The target is a DUF6916 family protein from Gammaproteobacteria, possibly a single domain of it.

Target sequence: MAELPTHAAFESQLNNTFEVQYDPEKPPEILTLKHISEISSIGGGFAGYGMTFVAPLAEGYLMQKQWPMKNDTLGEFSLFLVPGGPKEDSFEYNATLTFKQS

Starting nanobody binder, numbered sequentially rather than by an antibody scheme: QVQLQESGGGLVQAGGSLRLSCAASGRDIIFDFMGWYRQAPGKERELVATISDGGGTSYADSVRGRFTIARDNAKNTVYLQMNSLNPEDTAVYYCNAIRYDERTGRLKSYWGQGTQVTVSS

The two are predicted to dock like this:
């Protein structure tokens, strides 16, 4: 698995799109990064942050899974996406990243 | 296969209350999300409230503080308590449920046929 982009790299792509190819015979799911939190300490020498991606309301959505993703600037990587459900006019997905400090 | 049936709609005076119910067919089904949408005449369908299987809720700004969503997982039923109703709440209210579909490998959305709520002045 390729190394994940940094927090700064993801932050540079706020409001930009990410593709998830859930079915090779269908168009990819298009997610937009709408929120990225600051890095915070979570104890034990670890830190983390969260991201919220959105998709248009539809008849189907991605399940909770580690998904391969693609972004034109950041390349290819994988994120564990948790469906957050419909909100206002979109469907939310959340990702939480944790990493060892130092 | 999955069927959703709304009930509890009707005519009510402004300031009144109604409680909508939506029962899902089938036993032993747990939906990841259940919710209510509404469509007023000449407008697009809009989200009113959602509730997850863990109990987390979300509301449209226009109904926050007046409407309450709740679910009973044992009965596969979602409720919408609507208080302090005004004429702008007049709409067809649709039940929505979202569940993993093994056939497609995705979460799938299911809809009821709708129940009319009319709020008179």
């Amino acid at each position: 698995m390729a190394e994940l982009p940094t927090h700064a790299a993801f932050e540079s792509q706020l409001n930009n799109t990410f593709e998830v190819q859930y079915d090779p015979e269908k168009p990819p799911e298009i997610l937009t990064l709408k929120h990225i939190s600051e890095i915070s300490s979570i104890g034990g020498g670890f830190a983390g942050y969260g991201m919220t991606f959105v998709a248009p309301l539809a008849e189907g959505y991605l399940m909770q899974k580690q998904w391969p993703m693609k972004n034109d600037t950041l390349g290819e990587f994988s994120l564990f996406l948790v469906p957050g459900g419909p909100k206002e006019d979109s469907f939310e997905y959340n990702a939480t990243l944790t990493f060892k400090q130092s | 296969q999955v069927q959703l049936q709304e009930s509890g709609g009707g005519l009510v005076q402004a300031g009144g209350s109604l409680r909508l119910s939506c029962a899902a067919s089938g036993r032993d089904i747990i939906f990841d999300f259940m919710g209510w949408y509404r469509q007023a005449p000449g407008k697009e369908r809009e989200l009113v409230a959602t509730i997850s299987d863990g109990g987390g809720t979300s509301y449209a700004d226009s109904v926050r503080g007046r409407f309450t969503i709740a679910r009973d997982n044992a009965k596969n039923t979602v409720y919408l308590q609507m208080n302090s109703l005004n004429p702008e709440d007049t709409a067809v209210y649709y039940c929505n449920a979202i569940r993993y579909d093994e056939r497609t490998g995705r979460l799938k959305s299911y809809w009821g046929q709708g129940t009319q709520v009319t709020v008179s002045s």

However plausible they look, the structures and binding effects described here are computed, and none has been measured.

What happens when the starting binder receives F33L in CDR1?

Prediction: The replacement is computed to be strongly unfavorable. Binder F33 lies against the target's P83, G84, G85, P86 and F91, whereas the leucine candidate cannot be placed reliably on the target. Glycines leave the backbone exposed, so this patch probably suits a broad, flat ring better than a branched side chain.

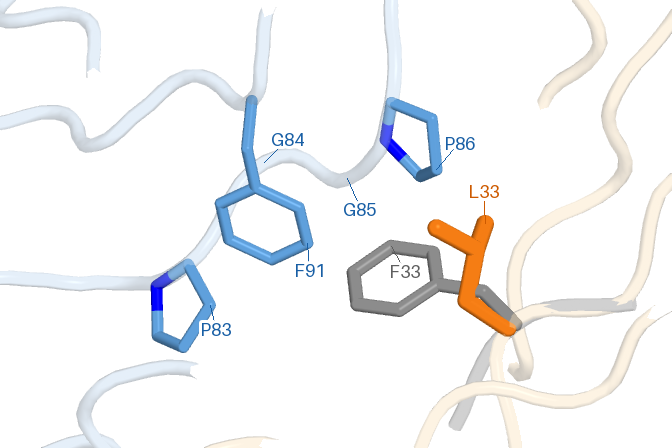
F33L is overlaid on the earlier design's pose, with the old side chain in gray, the new one in orange and target P83–P86 and F91 in blue. The close-ups each come from a single predicted structure, whose polar contacts are dashed; the discussion ignores those that don't recur across predictions.

How does S109T, in the binder's CDR3, compare with the starting design?

Prediction: This candidate is superior by the score and becomes the current lead. Binder S109 rests against target E59, and their backbones share a hydrogen bond. Threonine keeps both interactions and adds a hydrogen bond to the backbone of E59. Its extra methyl group may help hold the hydroxyl toward this target loop.

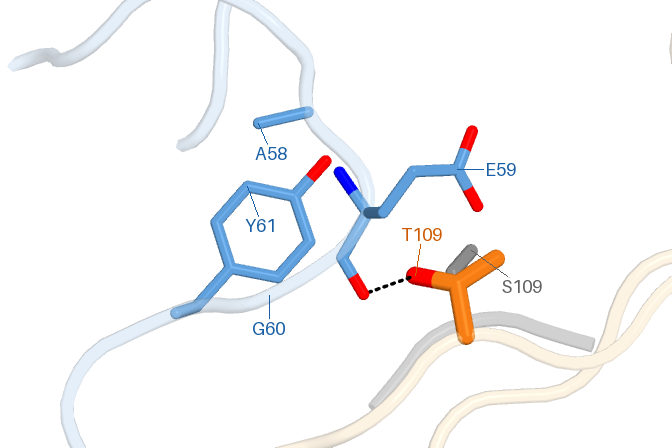
S109T is shown beside target A58, E59, G60 and Y61.

With T109 carried forward, what does F33Q do in the binder's CDR1?

Prediction: The predicted effect is strongly negative. Phenylalanine covers target P83–P86 and F91, but with glutamine no dependable binding arrangement emerges. A flexible, polar amide is presumably a poor substitute for a ring on this largely nonpolar surface.

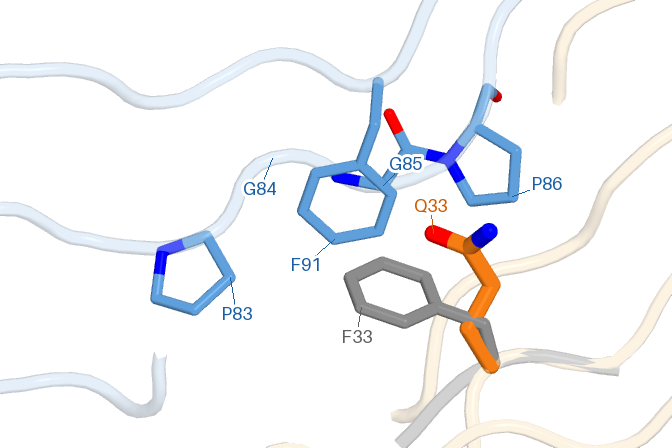
F33Q is superimposed on the earlier pose, near target P83–P86 and F91.

How does the binder fare when F33L is paired with L107F in CDR3?

Prediction: The pair is far inferior to the current lead by the score. Binder L107 normally touches target Y61 and P83 and makes a backbone hydrogen bond with Y61, next to the patch covered by binder F33. The candidate has no trustworthy pose. F33L was already very damaging alone, so the result says little about phenylalanine at 107.

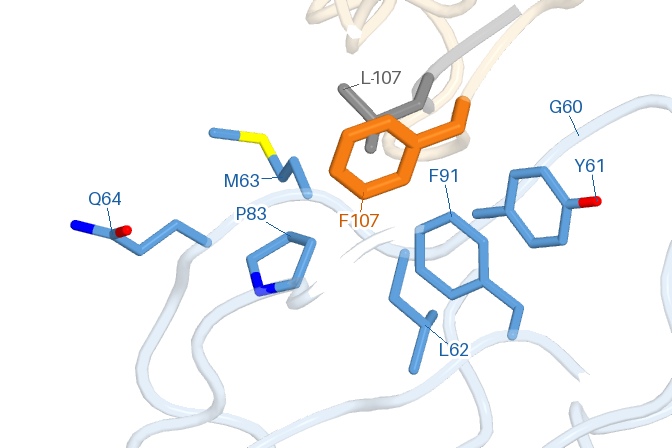
L107F is laid onto the earlier pose, with target G60–Q64, P83 and F91.

What follows from combining F33Y and L107V in the binder?

Prediction: Together they are computed to be highly unfavorable. The current lead's contacts with target Y61, P83–P86 and F91 give way to an uncertain placement. Tyrosine keeps the ring but adds a hydroxyl that may be hard to accommodate, while valine shortens the reach of position 107. Either or both could be responsible.

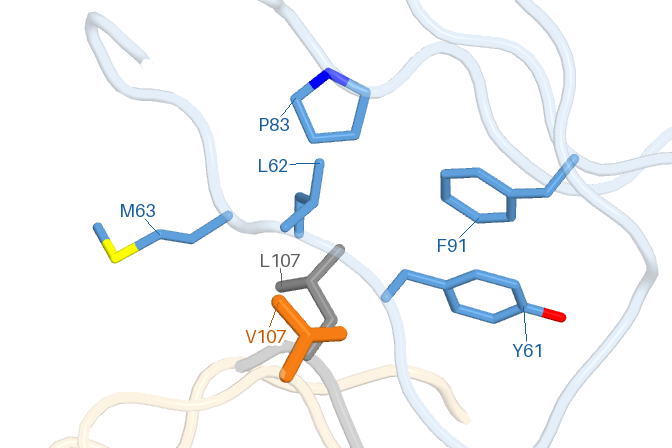
L107V appears on the earlier pose among target Y61, L62, M63, P83 and F91.

What is the effect of Y100F, which removes a hydroxyl from the binder's CDR3?

Prediction: The predicted effect is negative, so Y100 stays. Both rings lie against target M63, but elsewhere binder F33 loses its contact with target F91. The hydroxyl has no evident partner on the target, so its contribution may be indirect, perhaps through the way the binder's loops settle.

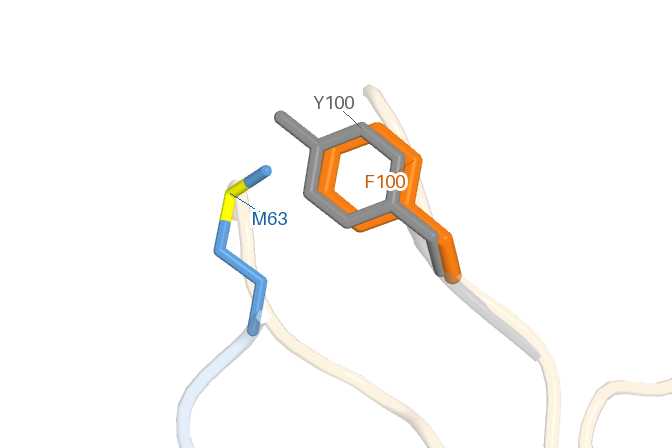
Y100F is shown next to target M63.

How do R99A and G105Q, both in the binder's CDR3, affect the design?

Prediction: The combination is computed to be favorable, and both replacements join T109 in the current lead. Neither arginine nor alanine at 99 has a lasting contact with the target, and position 105 only grazes target M63 before and after. The contacts therefore do not explain the gain. Replacing a flexible glycine or removing a charge might alter the loop's preferred shape, but neither replacement can be credited separately.

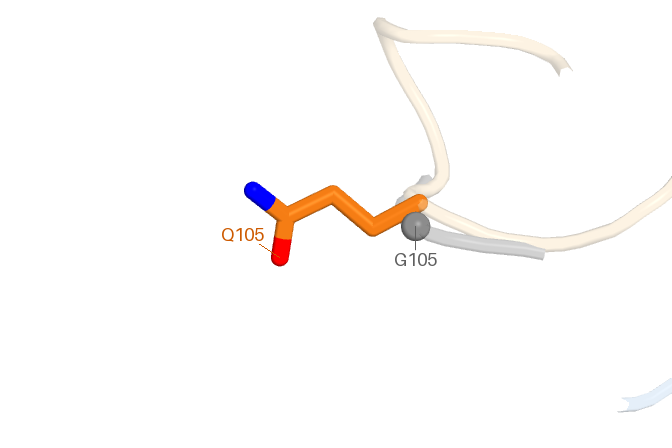
G105Q is shown in close-up, with no target residue near enough to be drawn.

Suppose the binder now takes F33N in CDR1 and S58Q in CDR2. What results?

Prediction: By the score, this candidate is greatly inferior. In the current lead, binder F33 covers target P83–P86 and F91, and binder S58 touches target K87. No reliable complex is modelled after the change. Putting a small, polar asparagine in place of the ring is a likely cause, given the single replacements at 33, though S58Q may contribute.

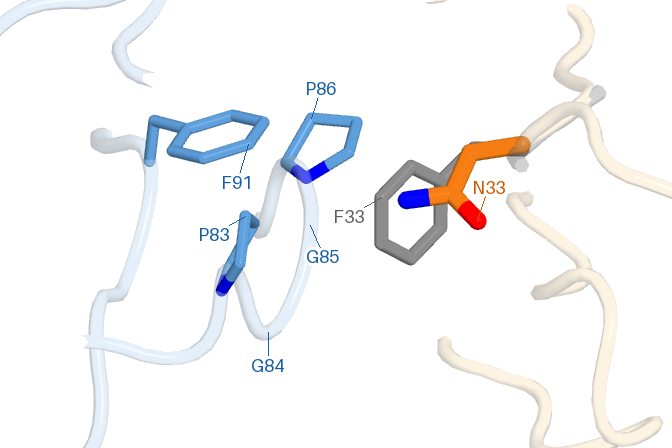
F33N is overlaid on the earlier pose, facing target P83–P86 and F91.

What comes of the hydrophobic exchanges I98L and L107M in the binder's CDR3?

Prediction: Their predicted effect is large and negative. Binder position 98 keeps its contact with target Y61 but trades target P86 for F91. Binder M107 retains leucine's contacts with target Y61 and P83, including the backbone hydrogen bond, and also reaches F91. Meanwhile, binder L47 in the framework loses target P86. The new contacts apparently do not make up for poorer packing around that proline, although the two replacements cannot be judged apart.

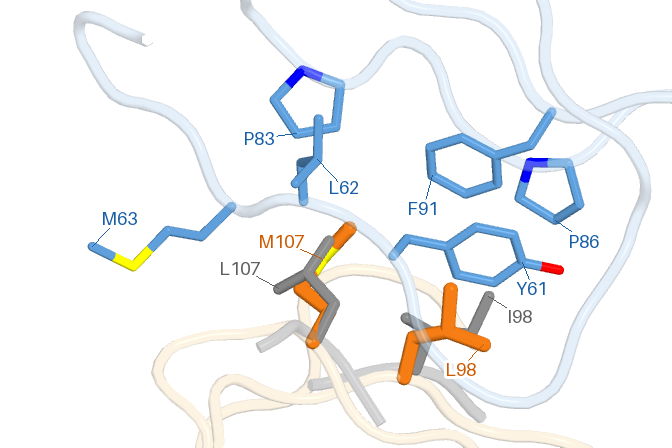
L107M and I98L are shown with target Y61, L62, M63, P83, P86 and F91.

How does the binder respond to F33H, which puts a different ring in CDR1?

Prediction: Histidine is computed to be very unfavorable. It forms a hydrogen bond to the backbone of target G84, but of the patch that phenylalanine covered, it packs against only G85. Elsewhere, binder T109 loses its extra hydrogen bond to target E59, binder I98 gains contact with target F91, and binder D61 no longer sits near the like-charged target E88. Broad nonpolar coverage at 33 seems to matter more than a new polar bond.

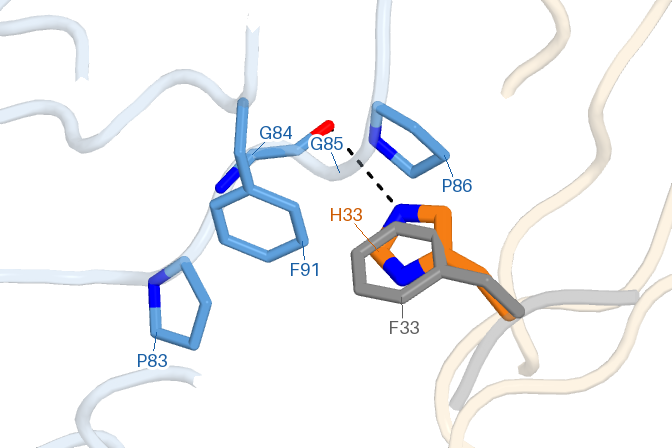
F33H is shown against target P83–P86 and F91.

What happens with L107I, an exchange of isomers in the binder's CDR3?

Prediction: The candidate is far inferior by the score. Leucine fits against target Y61 and P83 while its backbone bonds to Y61, yet isoleucine yields no convincing pose. The two have the same size and similar hydrophobicity, which points to shape: branching closer to the backbone may disturb the packing or the hydrogen bond.

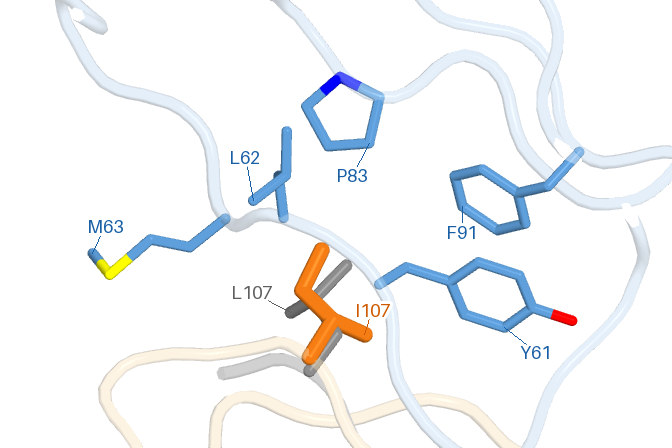
L107I is shown among target Y61, L62, M63, P83 and F91.

Where does a candidate with I98T and Y100W in CDR3 stand against the current lead?

Prediction: The predicted effect is sharply negative. Binder I98 contacts target Y61 and P86, whereas threonine only brushes Y61. Binder W100 still meets target M63, as binder L107 now does too. Binder L47 loses target P86, binder T109 loses a hydrogen bond that the current lead makes to the backbone of target A58, and binder E46 comes near the like-charged target E88. Reduced nonpolar packing at 98 is a plausible cause, but the bulkier tryptophan could also shift the interface.

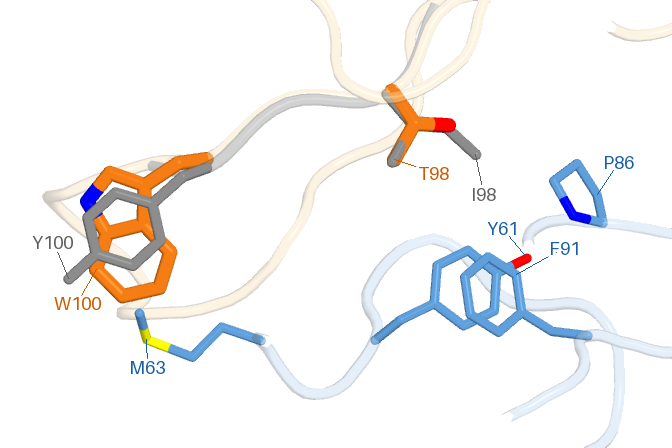
I98T and Y100W are drawn with target Y61, M63, P86 and F91.

What do F33S in CDR1 and I98V in CDR3 do to the binder?

Prediction: They are computed to be strongly unfavorable. The original side chains both touch target P86, with binder F33 extending over target P83–G85 and F91 and binder I98 reaching target Y61. With both shortened, the binder has no well-defined position. Lost packing is the likely reason, though the share due to valine is unknown.

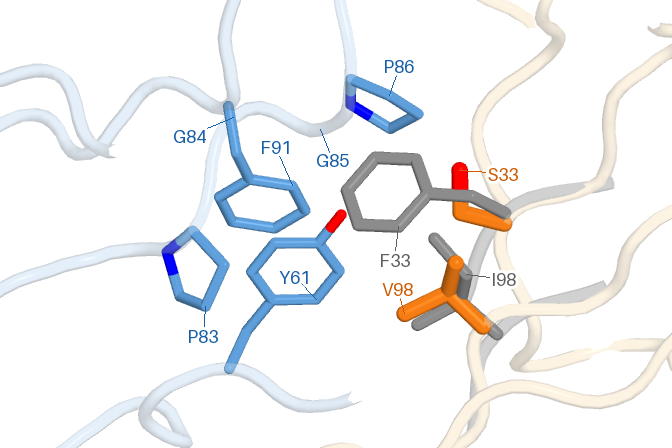
F33S and I98V are placed on the earlier pose, with target Y61, P83–P86 and F91.

How does the design change with T50I and S58L in the binder's CDR2?

Prediction: It is inferior by the score. In the current lead, binder T50 both touches target P86 and hydrogen bonds to its backbone. Isoleucine keeps the contact but has no hydroxyl for the bond. Binder L58 lies against target K87, as serine did. Binder L47 also loses target P86, while binder D61 is no longer close to target E88. Small polar side chains may suit this stretch better, although neither replacement is tested alone.

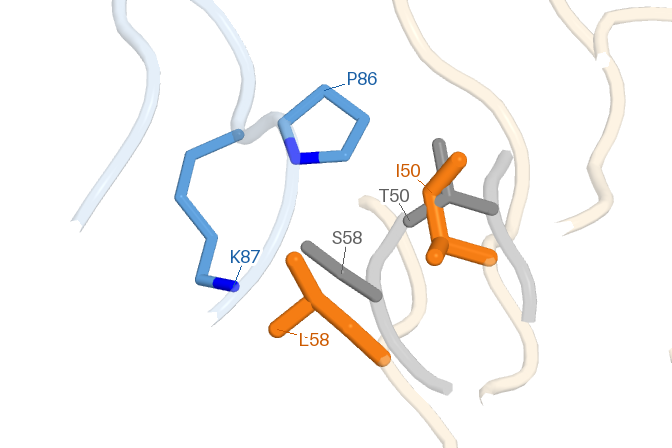
S58L and T50I are shown beside target P86 and K87.

What is the outcome of R106P in the binder's CDR3?

Prediction: Proline has a strongly negative predicted effect. Binder R106 forms a salt bridge with target E29, hydrogen bonds to the backbone of target G60, and lies against target Y22, G60 and Y61. The proline candidate cannot be positioned with confidence. Proline lacks arginine's charge and reach and also restricts the backbone, and any of these differences could matter.

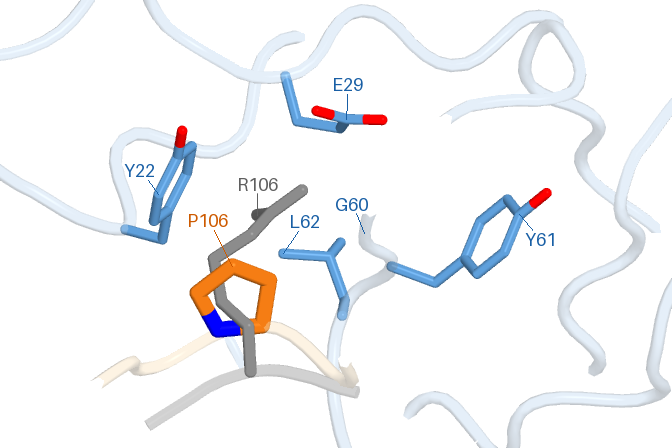
R106P is shown with target Y22, E29, G60, Y61 and L62.

How does the binder fare with F33D in CDR1 and R106V in CDR3?

Prediction: This pair is computed to be highly unfavorable, and the current lead is kept. There, binder F33 covers target P83–P86 and F91 and binder R106 pairs with target E29, but the candidate gives no credible complex. Aspartate would bring a charge to a nonpolar patch, and valine cannot form the salt bridge. Both probably hurt, in unknown proportions.

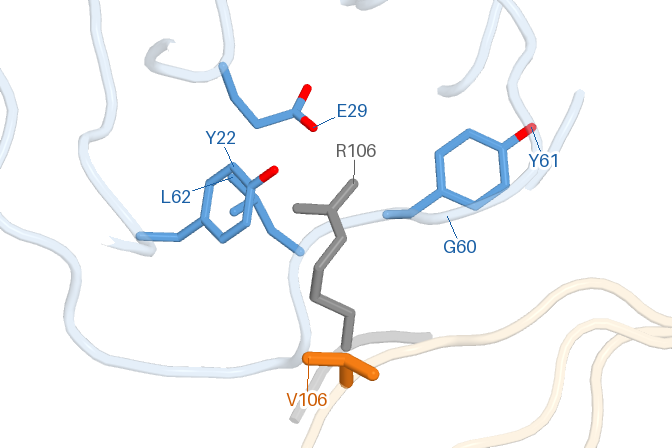
R106V is overlaid on the earlier pose, near target Y22, E29, G60, Y61 and L62.

The best design overall carries R99A, G105Q and S109T. It is far superior to the starting nanobody by the score, and its interface is predicted with moderate confidence.

Final sequence: QVQLQESGGGLVQAGGSLRLSCAASGRDIIFDFMGWYRQAPGKERELVATISDGGGTSYADSVRGRFTIARDNAKNTVYLQMNSLNPEDTAVYYCNAIAYDERTQRLKTYWGQGTQVTVSS

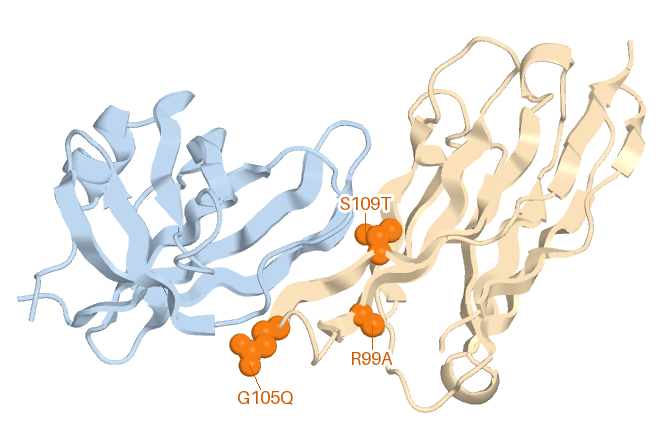
The whole final complex is shown with the target in pale blue, the binder in pale orange and the side chains changed by R99A, G105Q and S109T as orange spheres.

Against this target, the predictions favor a binder that fits nonpolar side chains closely around target P83–P86, F91 and Y61. On the binder, that means phenylalanine at 33, leucine at 107 and probably isoleucine at 98, which was changed only in combinations. Binder L47 may help, since its contact with target P86 disappears in several inferior candidates.

Around this core, the predictions favor polar anchors on the binder: arginine at 106 reaching target E29, threonine at 109 bonding to the backbone of target A58 and E59, and, less certainly, small hydroxyl-bearing residues at 50 and 58. Binder W111 also bonds to target E59 but was never varied. Tyrosine is preferred to phenylalanine at binder position 100, and A99 with Q105 is favored as a pair despite having little contact with the target.

The predictions argue against smaller or more polar residues at binder position 33, proline at 106, and treating hydrophobic side chains as interchangeable in the core, where even exchanging leucine for isoleucine at 107 carries a large computed cost.